# Designing a nanobody against a DUF427 protein

The target is a DUF427 domain-containing protein from Burkholderiaceae.

Target sequence: MSDASTSEQKPGGHTIVIHENSHRVRVIHGGVTMADTQAALTLCETGLPDVVYFPREHVNMARLERSTHSSHCPFKGDASYFHLRTEDGLIENAVWSYEAPFEQVGQIKGYLAFYTSRVDRIDQTS

Starting nanobody, numbered sequentially along the chain: QVQLQESGGGLVQAGGSLRLSCAASGSIDRFHIMGWYRQAPGKEREFVAAITINGGTAYRDSVKGRFTISRDNAKNTVYLQMNSLKPEDTAVYYCAAQRYLTGAPHLYWGQGTQVTVSS

Here is the predicted structure of the unmutated complex.
Amino acid sequence: MSDASTSEQKPGGHTIVIHENSHRVRVIHGGVTMADTQAALTLCETGLPDVVYFPREHVNMARLERSTHSSHCPFKGDASYFHLRTEDGLIENAVWSYEAPFEQVGQIKGYLAFYTSRVDRIDQTS
Amino acid sequence: QVQLQESGGGLVQAGGSLRLSCAASGSIDRFHIMGWYRQAPGKEREFVAAITINGGTAYRDSVKGRFTISRDNAKNTVYLQMNSLKPEDTAVYYCAAQRYLTGAPHLYWGQGTQVTVSS
């Protein structure tokens, strides 16, 4: 039986842990709220900064345009991408999602994550 | 601009061994994950093996025990030791590297190296 929230341990160790994040987390760009939730997930992966994953229903999907870009993570599965629409045009591939993640990270299925460098800020309060 | 250069491919008889190398150039950035994918004619590209900067590994089930991935972080280089090779391992092998400097995936691909395993 595999643990869907962690990967198999090897010499050197690589683990993924997903925590419920009940703080209010918002993504802001150009004065526009792109996401606002108290139901985010925080994905913690060995050696990497934590990543906040937003439930799709709490993201301003009207500001997202599906990209043809894709990538593969050997620990999470295939990622698909969205462009972020702004008044000045598209910020390419600013958002990613695992639509069919590996079982071990199934909790993030369909959730959205934002490049911190491609938005003005991601706020976490209280 | 990041460039990934594979080497070490070739023709080998079944049961033989090859060692693939992939060096990253054009960047001083370290890659959190480096690895190998392969694509046989008429098939989709498939994952083979990956190694993290901290030494964690993942392998496709069909290569476990036969293939060993390793990396040299100082040289930004990943290696794939392929032992007990089988004709079904025949494919173009692609080096891949992922950078997560801002918490987001940035994926780079090499041009590929042919591995042919004859029976």
């Amino acid at each position: 039986m595999s643990d869907a929230s962690t990967s198999e341990q090897k010499p050197g160790g690589h683990t993924i842990v997903i925590h419920e994040n009940s703080h209010r987390v918002r993504v802001i760009h150009g004065g526009v709220t792109m996401a606002d939730t108290q139901a985010a997930l925080t994905l913690c992966e060995t050696g990497l900064p934590d990543v906040v994953y937003f439930p799709r229903e709490h993201v301003n999907m009207a500001r997202l345009e599906r990209s043809t870009h894709s990538s593969h993570c050997p620990f999470k599965g295939d990622a698909s991408y969205f462009h972020l629409r702004t008044e000045d045009g598209l910020i390419e591939n600013a958002v990613w999602s695992y639509e069919a993640p590996f079982e071990q990270v199934g909790q993030i299925k369909g959730y959205l994550a934002f490049y911190t460098s491609r938005v003005d800020r991601i706020d976490q309060t209280s | 601009q990041v460039q990934l250069q594979e080497s070490g491919g070739g023709l080998v008889q079944a049961g033989g061994s090859l060692r693939l190398s992939c060096a990253a150039s054009g960047s001083i950035d370290r890659f959190h994950i480096m690895g190998w994918y392969r694509q046989a004619p008429g098939k989709e590209r498939e994952f083979v093996a990956a190694i993290t900067i901290n030494g964690g590994t993942a392998y496709r089930d069909s290569v476990k025990g036969r293939f060993t991935i390793s990396r040299d972080n100082a040289k930004n280089t990943v290696y794939l030791q392929m032992n007990s090779l089988k004709p079904e391992d025949t494919a173009v092998y692609y080096c891949a590297a992922q950078r997560y400097l801002t918490g987001a995936p940035h994926l780079y691909w090499g041009q590929g190296t042919q591995v042919t395993v004859s029976s």

All structures and outcomes described here are computed predictions, and real binding may differ.

## Step 1: Y100L

Y100L is likely beneficial for binding, relative to the starting design. The tyrosine in the binder's CDR3 rests against target L48, whereas the smaller leucine only grazes target G47, L48 and P49.

The benefit may come from an accompanying shift in pose. Binder H32 gains a hydrogen bond to target E45, while binder P105 moves its backbone hydrogen bond from target Y115 to S71 and settles against A79. Binder H106 loses its packing with target Y115. This variant becomes the working design.

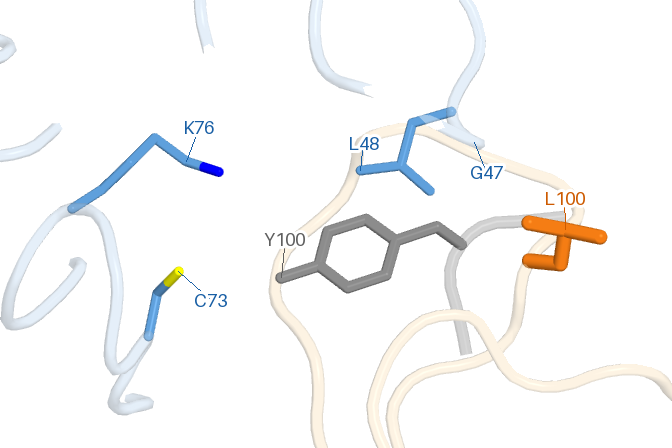
Y100L, with the old side chain in gray, the new one in orange, and target G47, L48, C73 and K76 in blue. Throughout, dashed lines are the polar contacts of just the one model drawn; the text follows the consensus of the predictions, so the two can differ.

## Step 2: T57I

T57I is predicted to be neutral for binding. This CDR2 threonine only brushes target Q9 and F75, and isoleucine just skims F75, so the added hydrophobic surface probably stays exposed. T57 is retained.

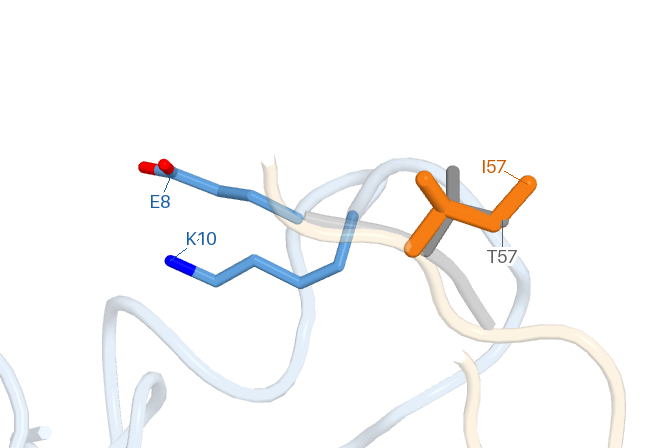
T57I, shown with target E8 and K10.

## Step 3: Y59F

Predicted binding remains comparable after Y59F. Neither ring makes lasting contact with the target from this CDR2 position, which may be why removing the hydroxyl matters little. The working design is unchanged.

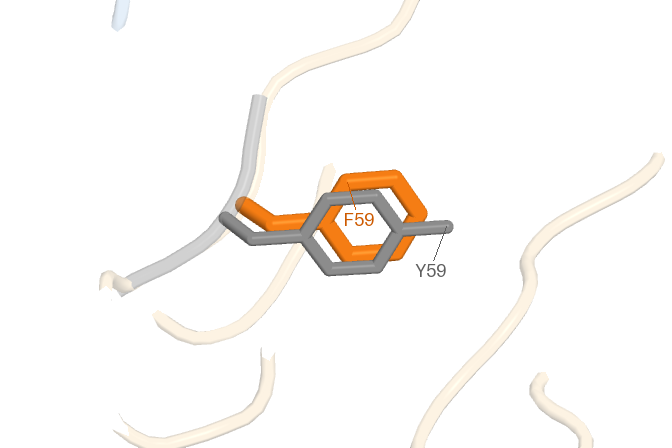
Y59F, with no target residue close enough to draw.

## Step 4: A58I + A104M

Relative to the working design, A58I + A104M is likely detrimental to binding. In CDR2, isoleucine adds target P74 to alanine's contact with F75. In CDR3, methionine keeps target W96 and Y115 and also reaches Y81 and N93. Binder H32 gains a hydrogen bond to the backbone of target T46.

These extra contacts do not explain the decline, and either substitution could be responsible. Both are dropped.

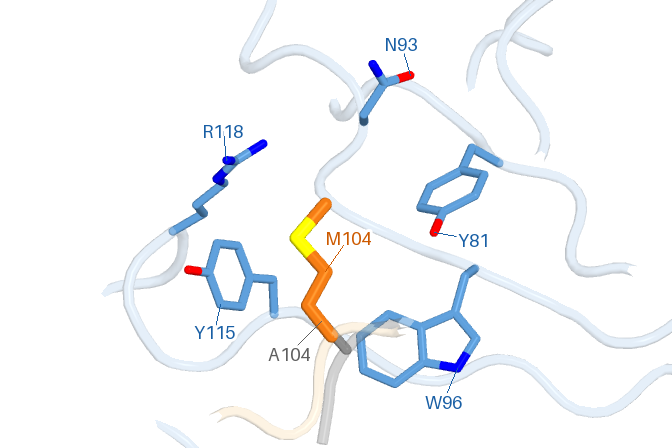
A104M among target Y81, N93, W96, Y115 and R118.

## Step 5: I33L + N54V

I33L + N54V is predicted to be strongly favorable for binding. In CDR1, leucine lies against target P74 and F75, as isoleucine does. In CDR2, asparagine meets only target T46, but valine also fits against G12 and H14. Binder A58 picks up target P74.

A compact nonpolar side chain may suit the backbone and histidine ring of this target loop, though the credit cannot be divided between the substitutions. Both enter the working design.

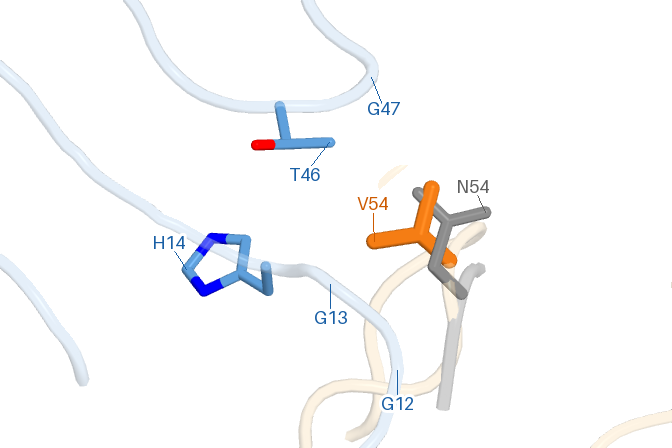
N54V beside target G12, G13, H14, T46 and G47.

## Step 6: P105Q

Modelled binding deteriorates sharply after P105Q. The CDR3 proline sits against target A79 and W96 and hydrogen-bonds to S71 through its backbone. With glutamine, the binder cannot be placed reliably. Proline's rigid ring probably shapes the loop while supplying nonpolar contact, and it stays.

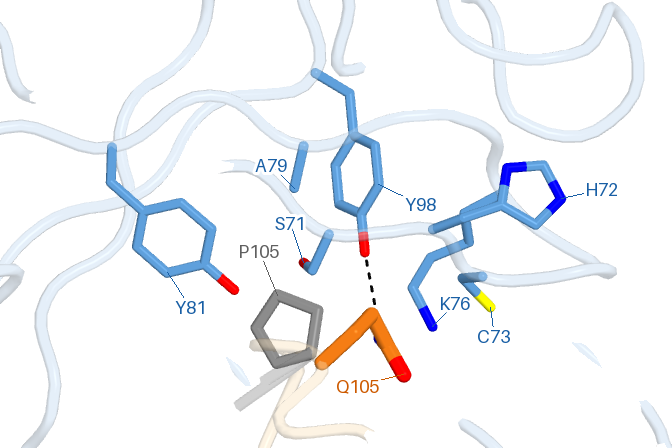
P105Q, with nearby target residues including S71, H72, A79 and Y81.

## Step 7: Q98M

Q98M is likely very detrimental to binding compared with the working design. This CDR3 glutamine has only glancing contact with target L48, yet methionine leaves the pose uncertain. The contacts do not account for so large an effect, though the polar amide might support the loop's own structure. Q98 is kept.

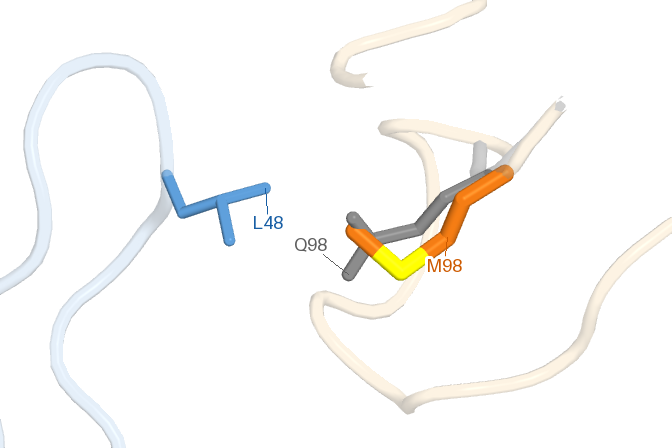
Q98M near target L48.

## Step 8: V54E + A58N

V54E + A58N is expected to be highly unfavorable for binding. Glutamate trades valine's close fit with target G12, H14 and T46 for faint contact with K10, G12, T46 and G47. Asparagine keeps target F75 but replaces alanine's packing against P74 with a hydrogen bond to its backbone. Binder H32 loses its bond to target E45.

Polar groups may be costly to strip of water at these sites, although neither substitution is tested alone. The pair is discarded.

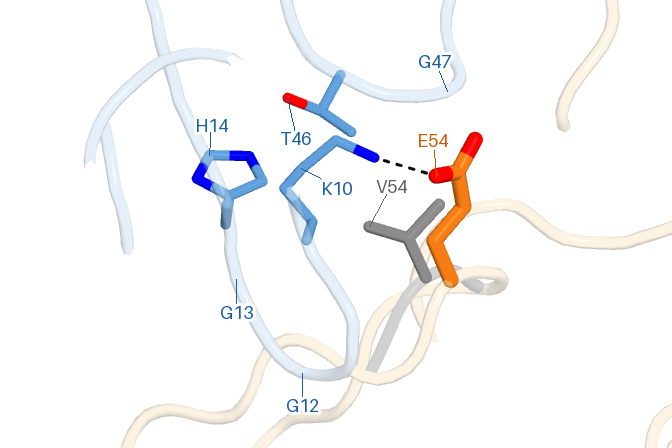
V54E with target K10, G12, G13, H14, T46 and G47.

## Step 9: H32Y

Predicted binding weakens after H32Y. Like the CDR1 histidine, tyrosine hydrogen-bonds to target E45 and lies against G47 and L48. It adds packing with target E45 and hydrogen bonds to H14 and the T46 backbone, but binder V54 loses its fit against target H14. The larger ring may gain its contacts at a neighbor's expense. H32 stays.

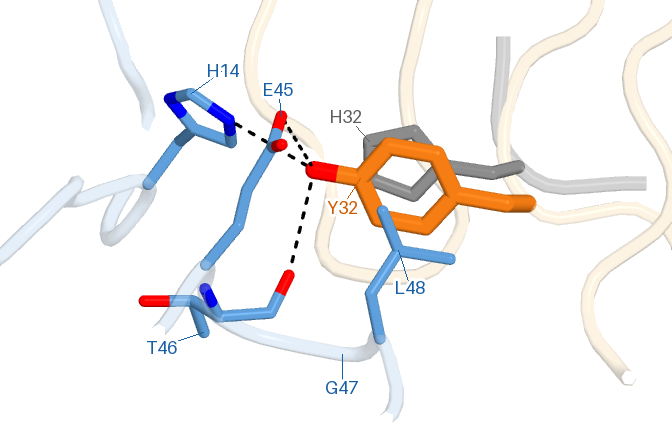
H32Y beside target H14, E45, T46, G47 and L48.

## Step 10: L100Y + H106Y

L100Y + H106Y is likely to harm binding severely. In the working design, binder L100 leans on target L48, while binder H106 hydrogen-bonds to target H69 and, through its backbone, to Y81. The variant has no dependable pose. Restoring Y100 reverses a helpful change, but the share due to H106Y is unknown. Neither is carried forward.

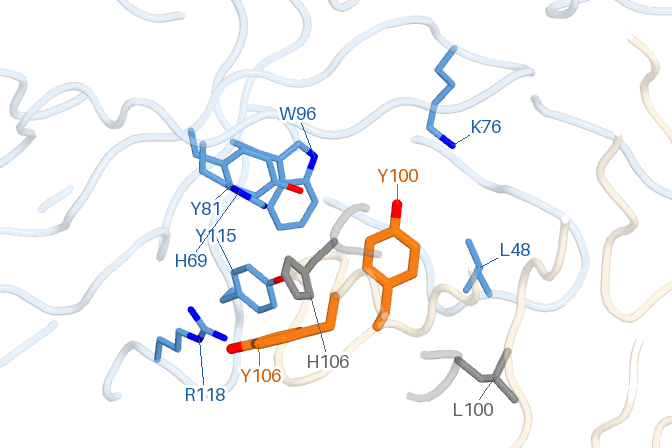
L100Y + H106Y laid onto the earlier design's pose, with target residues including L48, H69, Y81 and Y115.

## Step 11: V54L

V54L is predicted to be unfavorable for binding. Leucine retains valine's contact with target T46 but loses G12 and H14. The hydrogen bonds from binder H32 to target E45 and from binder H106 to target H69 also disappear. Both side chains are nonpolar, so the site seems to prefer valine's shorter shape, branched close to the backbone. V54 remains.

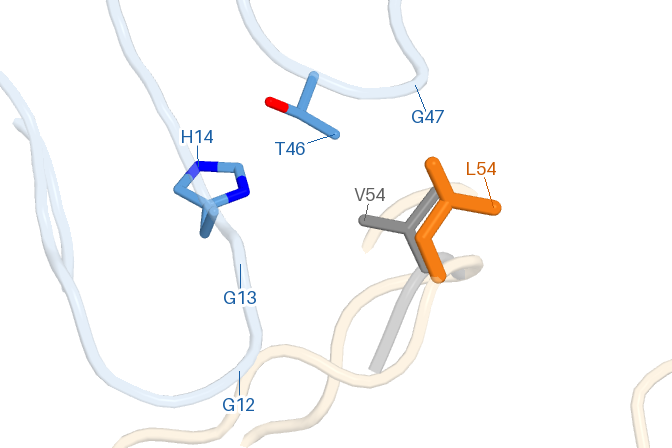
V54L against target G12, G13, H14, T46 and G47.

## Step 12: T52D + T102K

Computed binding falls steeply after T52D + T102K. Binder T52 in CDR2 nestles against target H14 and F75, while binder T102 in CDR3 lightly touches target P49, Y115 and S117. With both replaced by charged residues, no reliable complex emerges. Burying aspartate beside a phenylalanine is a plausible cost, but lysine could contribute too. Both threonines stay.

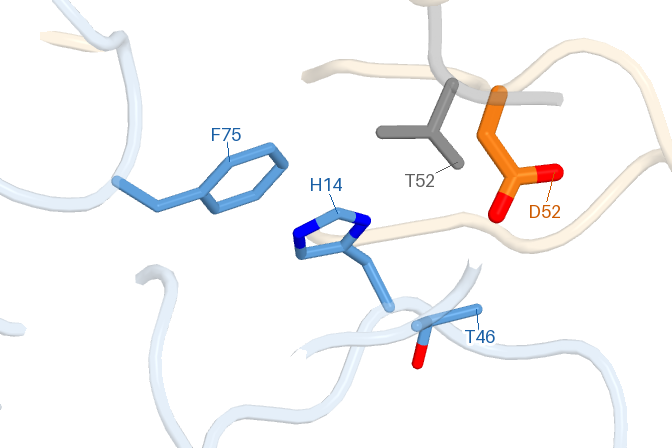
T52D with target H14, T46 and F75.

## Step 13: H32N

H32N is likely neutral for binding relative to the working design. Asparagine maintains contact with target L48 while giving up G47 and the hydrogen bond to E45. That bond therefore appears dispensable, and its loss alone is unlikely to explain steps 8 and 11. The working design keeps H32.

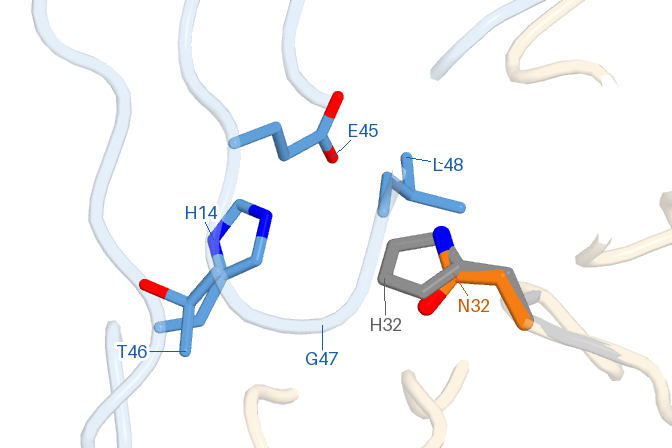
H32N near target H14, E45, T46, G47 and L48.

## Step 14: G103V

G103V is expected to be very unfavorable for binding. The CDR3 glycine skims target L48, P49, V51 and W96, whereas valine presses against P49 and W96. Binder A50 and L100 gain contacts with target P74 and G47, respectively. However, binder A58 loses target P74, binder P105 loses target A79, and binder H106 loses its bond to target H69.

The added bulk may displace the loop, or the backbone may need glycine's flexibility. G103 is retained.

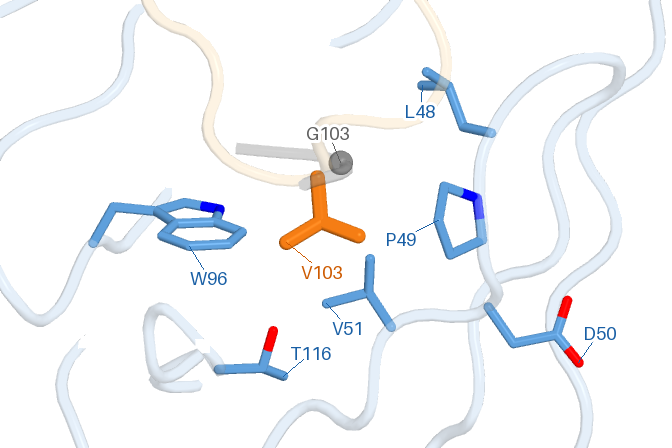
G103V among target L48, P49, D50, V51, W96 and T116.

## Step 15: H32N + V54G

Predicted binding declines after H32N + V54G. Asparagine again keeps only target L48, and glycine exchanges valine's contacts with target G12, H14 and T46 for a slight touch of G13. Since H32N alone is about neutral, the missing valine side chain is the likelier cause. Neither substitution is kept.

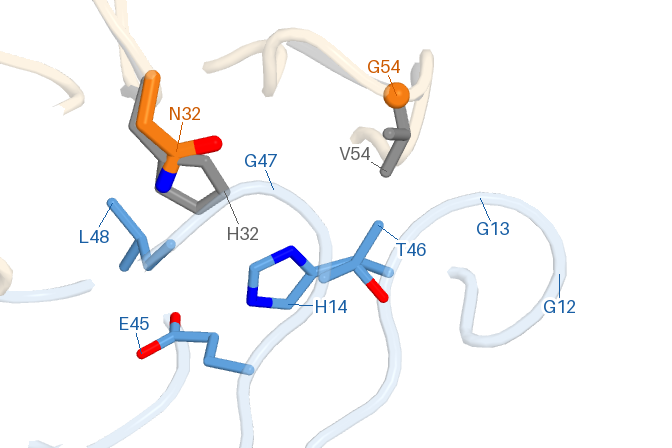
H32N + V54G, with target residues including G12, G13, H14, E45, T46 and L48.

## Step 16: A104G

A104G is likely beneficial for binding relative to the working design. Removing this CDR3 methyl group loosens contact with target W96 and Y115, but binder H106 gains a backbone hydrogen bond to target Y115. Glycine may let the loop settle into a better position for that bond. The substitution is kept.

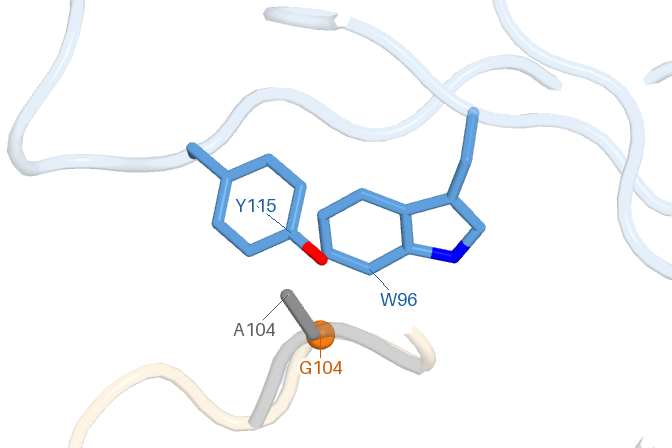
A104G beside target W96 and Y115.

## What this target wants from a binder

The best design of the series carries I33L + N54V + Y100L + A104G. It is predicted to bind far better than the starting design, with a confidently modelled interface.

Final sequence: QVQLQESGGGLVQAGGSLRLSCAASGSIDRFHLMGWYRQAPGKEREFVAAITIVGGTAYRDSVKGRFTISRDNAKNTVYLQMNSLKPEDTAVYYCAAQRLLTGGPHLYWGQGTQVTVSS

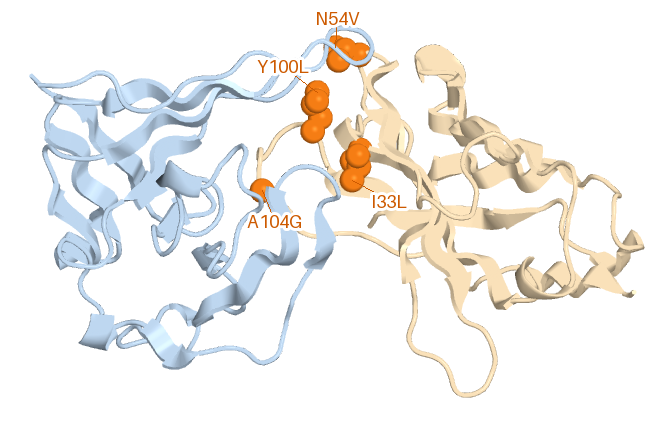
The final complex, with the target in pale blue, the binder in pale orange, and side chains that differ from the start as orange spheres.

The predictions favor a largely nonpolar surface over target P74 and F75, supplied by binder L33, F47, T52 and A58. Next to it, the binder's framework Y37 hydrogen-bonds to target H72, although neither Y37 nor F47 is varied here.

Against target H14 and T46, they favor a compact valine at binder position 54 over leucine or, apparently, glycine. Near target L48, moderate size fares best: leucine at binder position 100 and histidine or asparagine at 32, with tyrosine worse at both.

In the binder's CDR3, loop shape seems to matter most. The predictions favor Q98, glycines at 103 and 104, and P105 against target A79 and W96. In this arrangement, binder H106 hydrogen-bonds to target H69, Y81 and Y115.

The modelled results argue against adding bulk at binder positions 103 and 104 or replacing the proline. Charges at binder positions 52, 54 and 102, and larger side chains at 58 and 106, also look risky, though that evidence comes only from paired substitutions. Extra contacts at one position are a poor guide to predicted binding unless the rest of the interface still fits.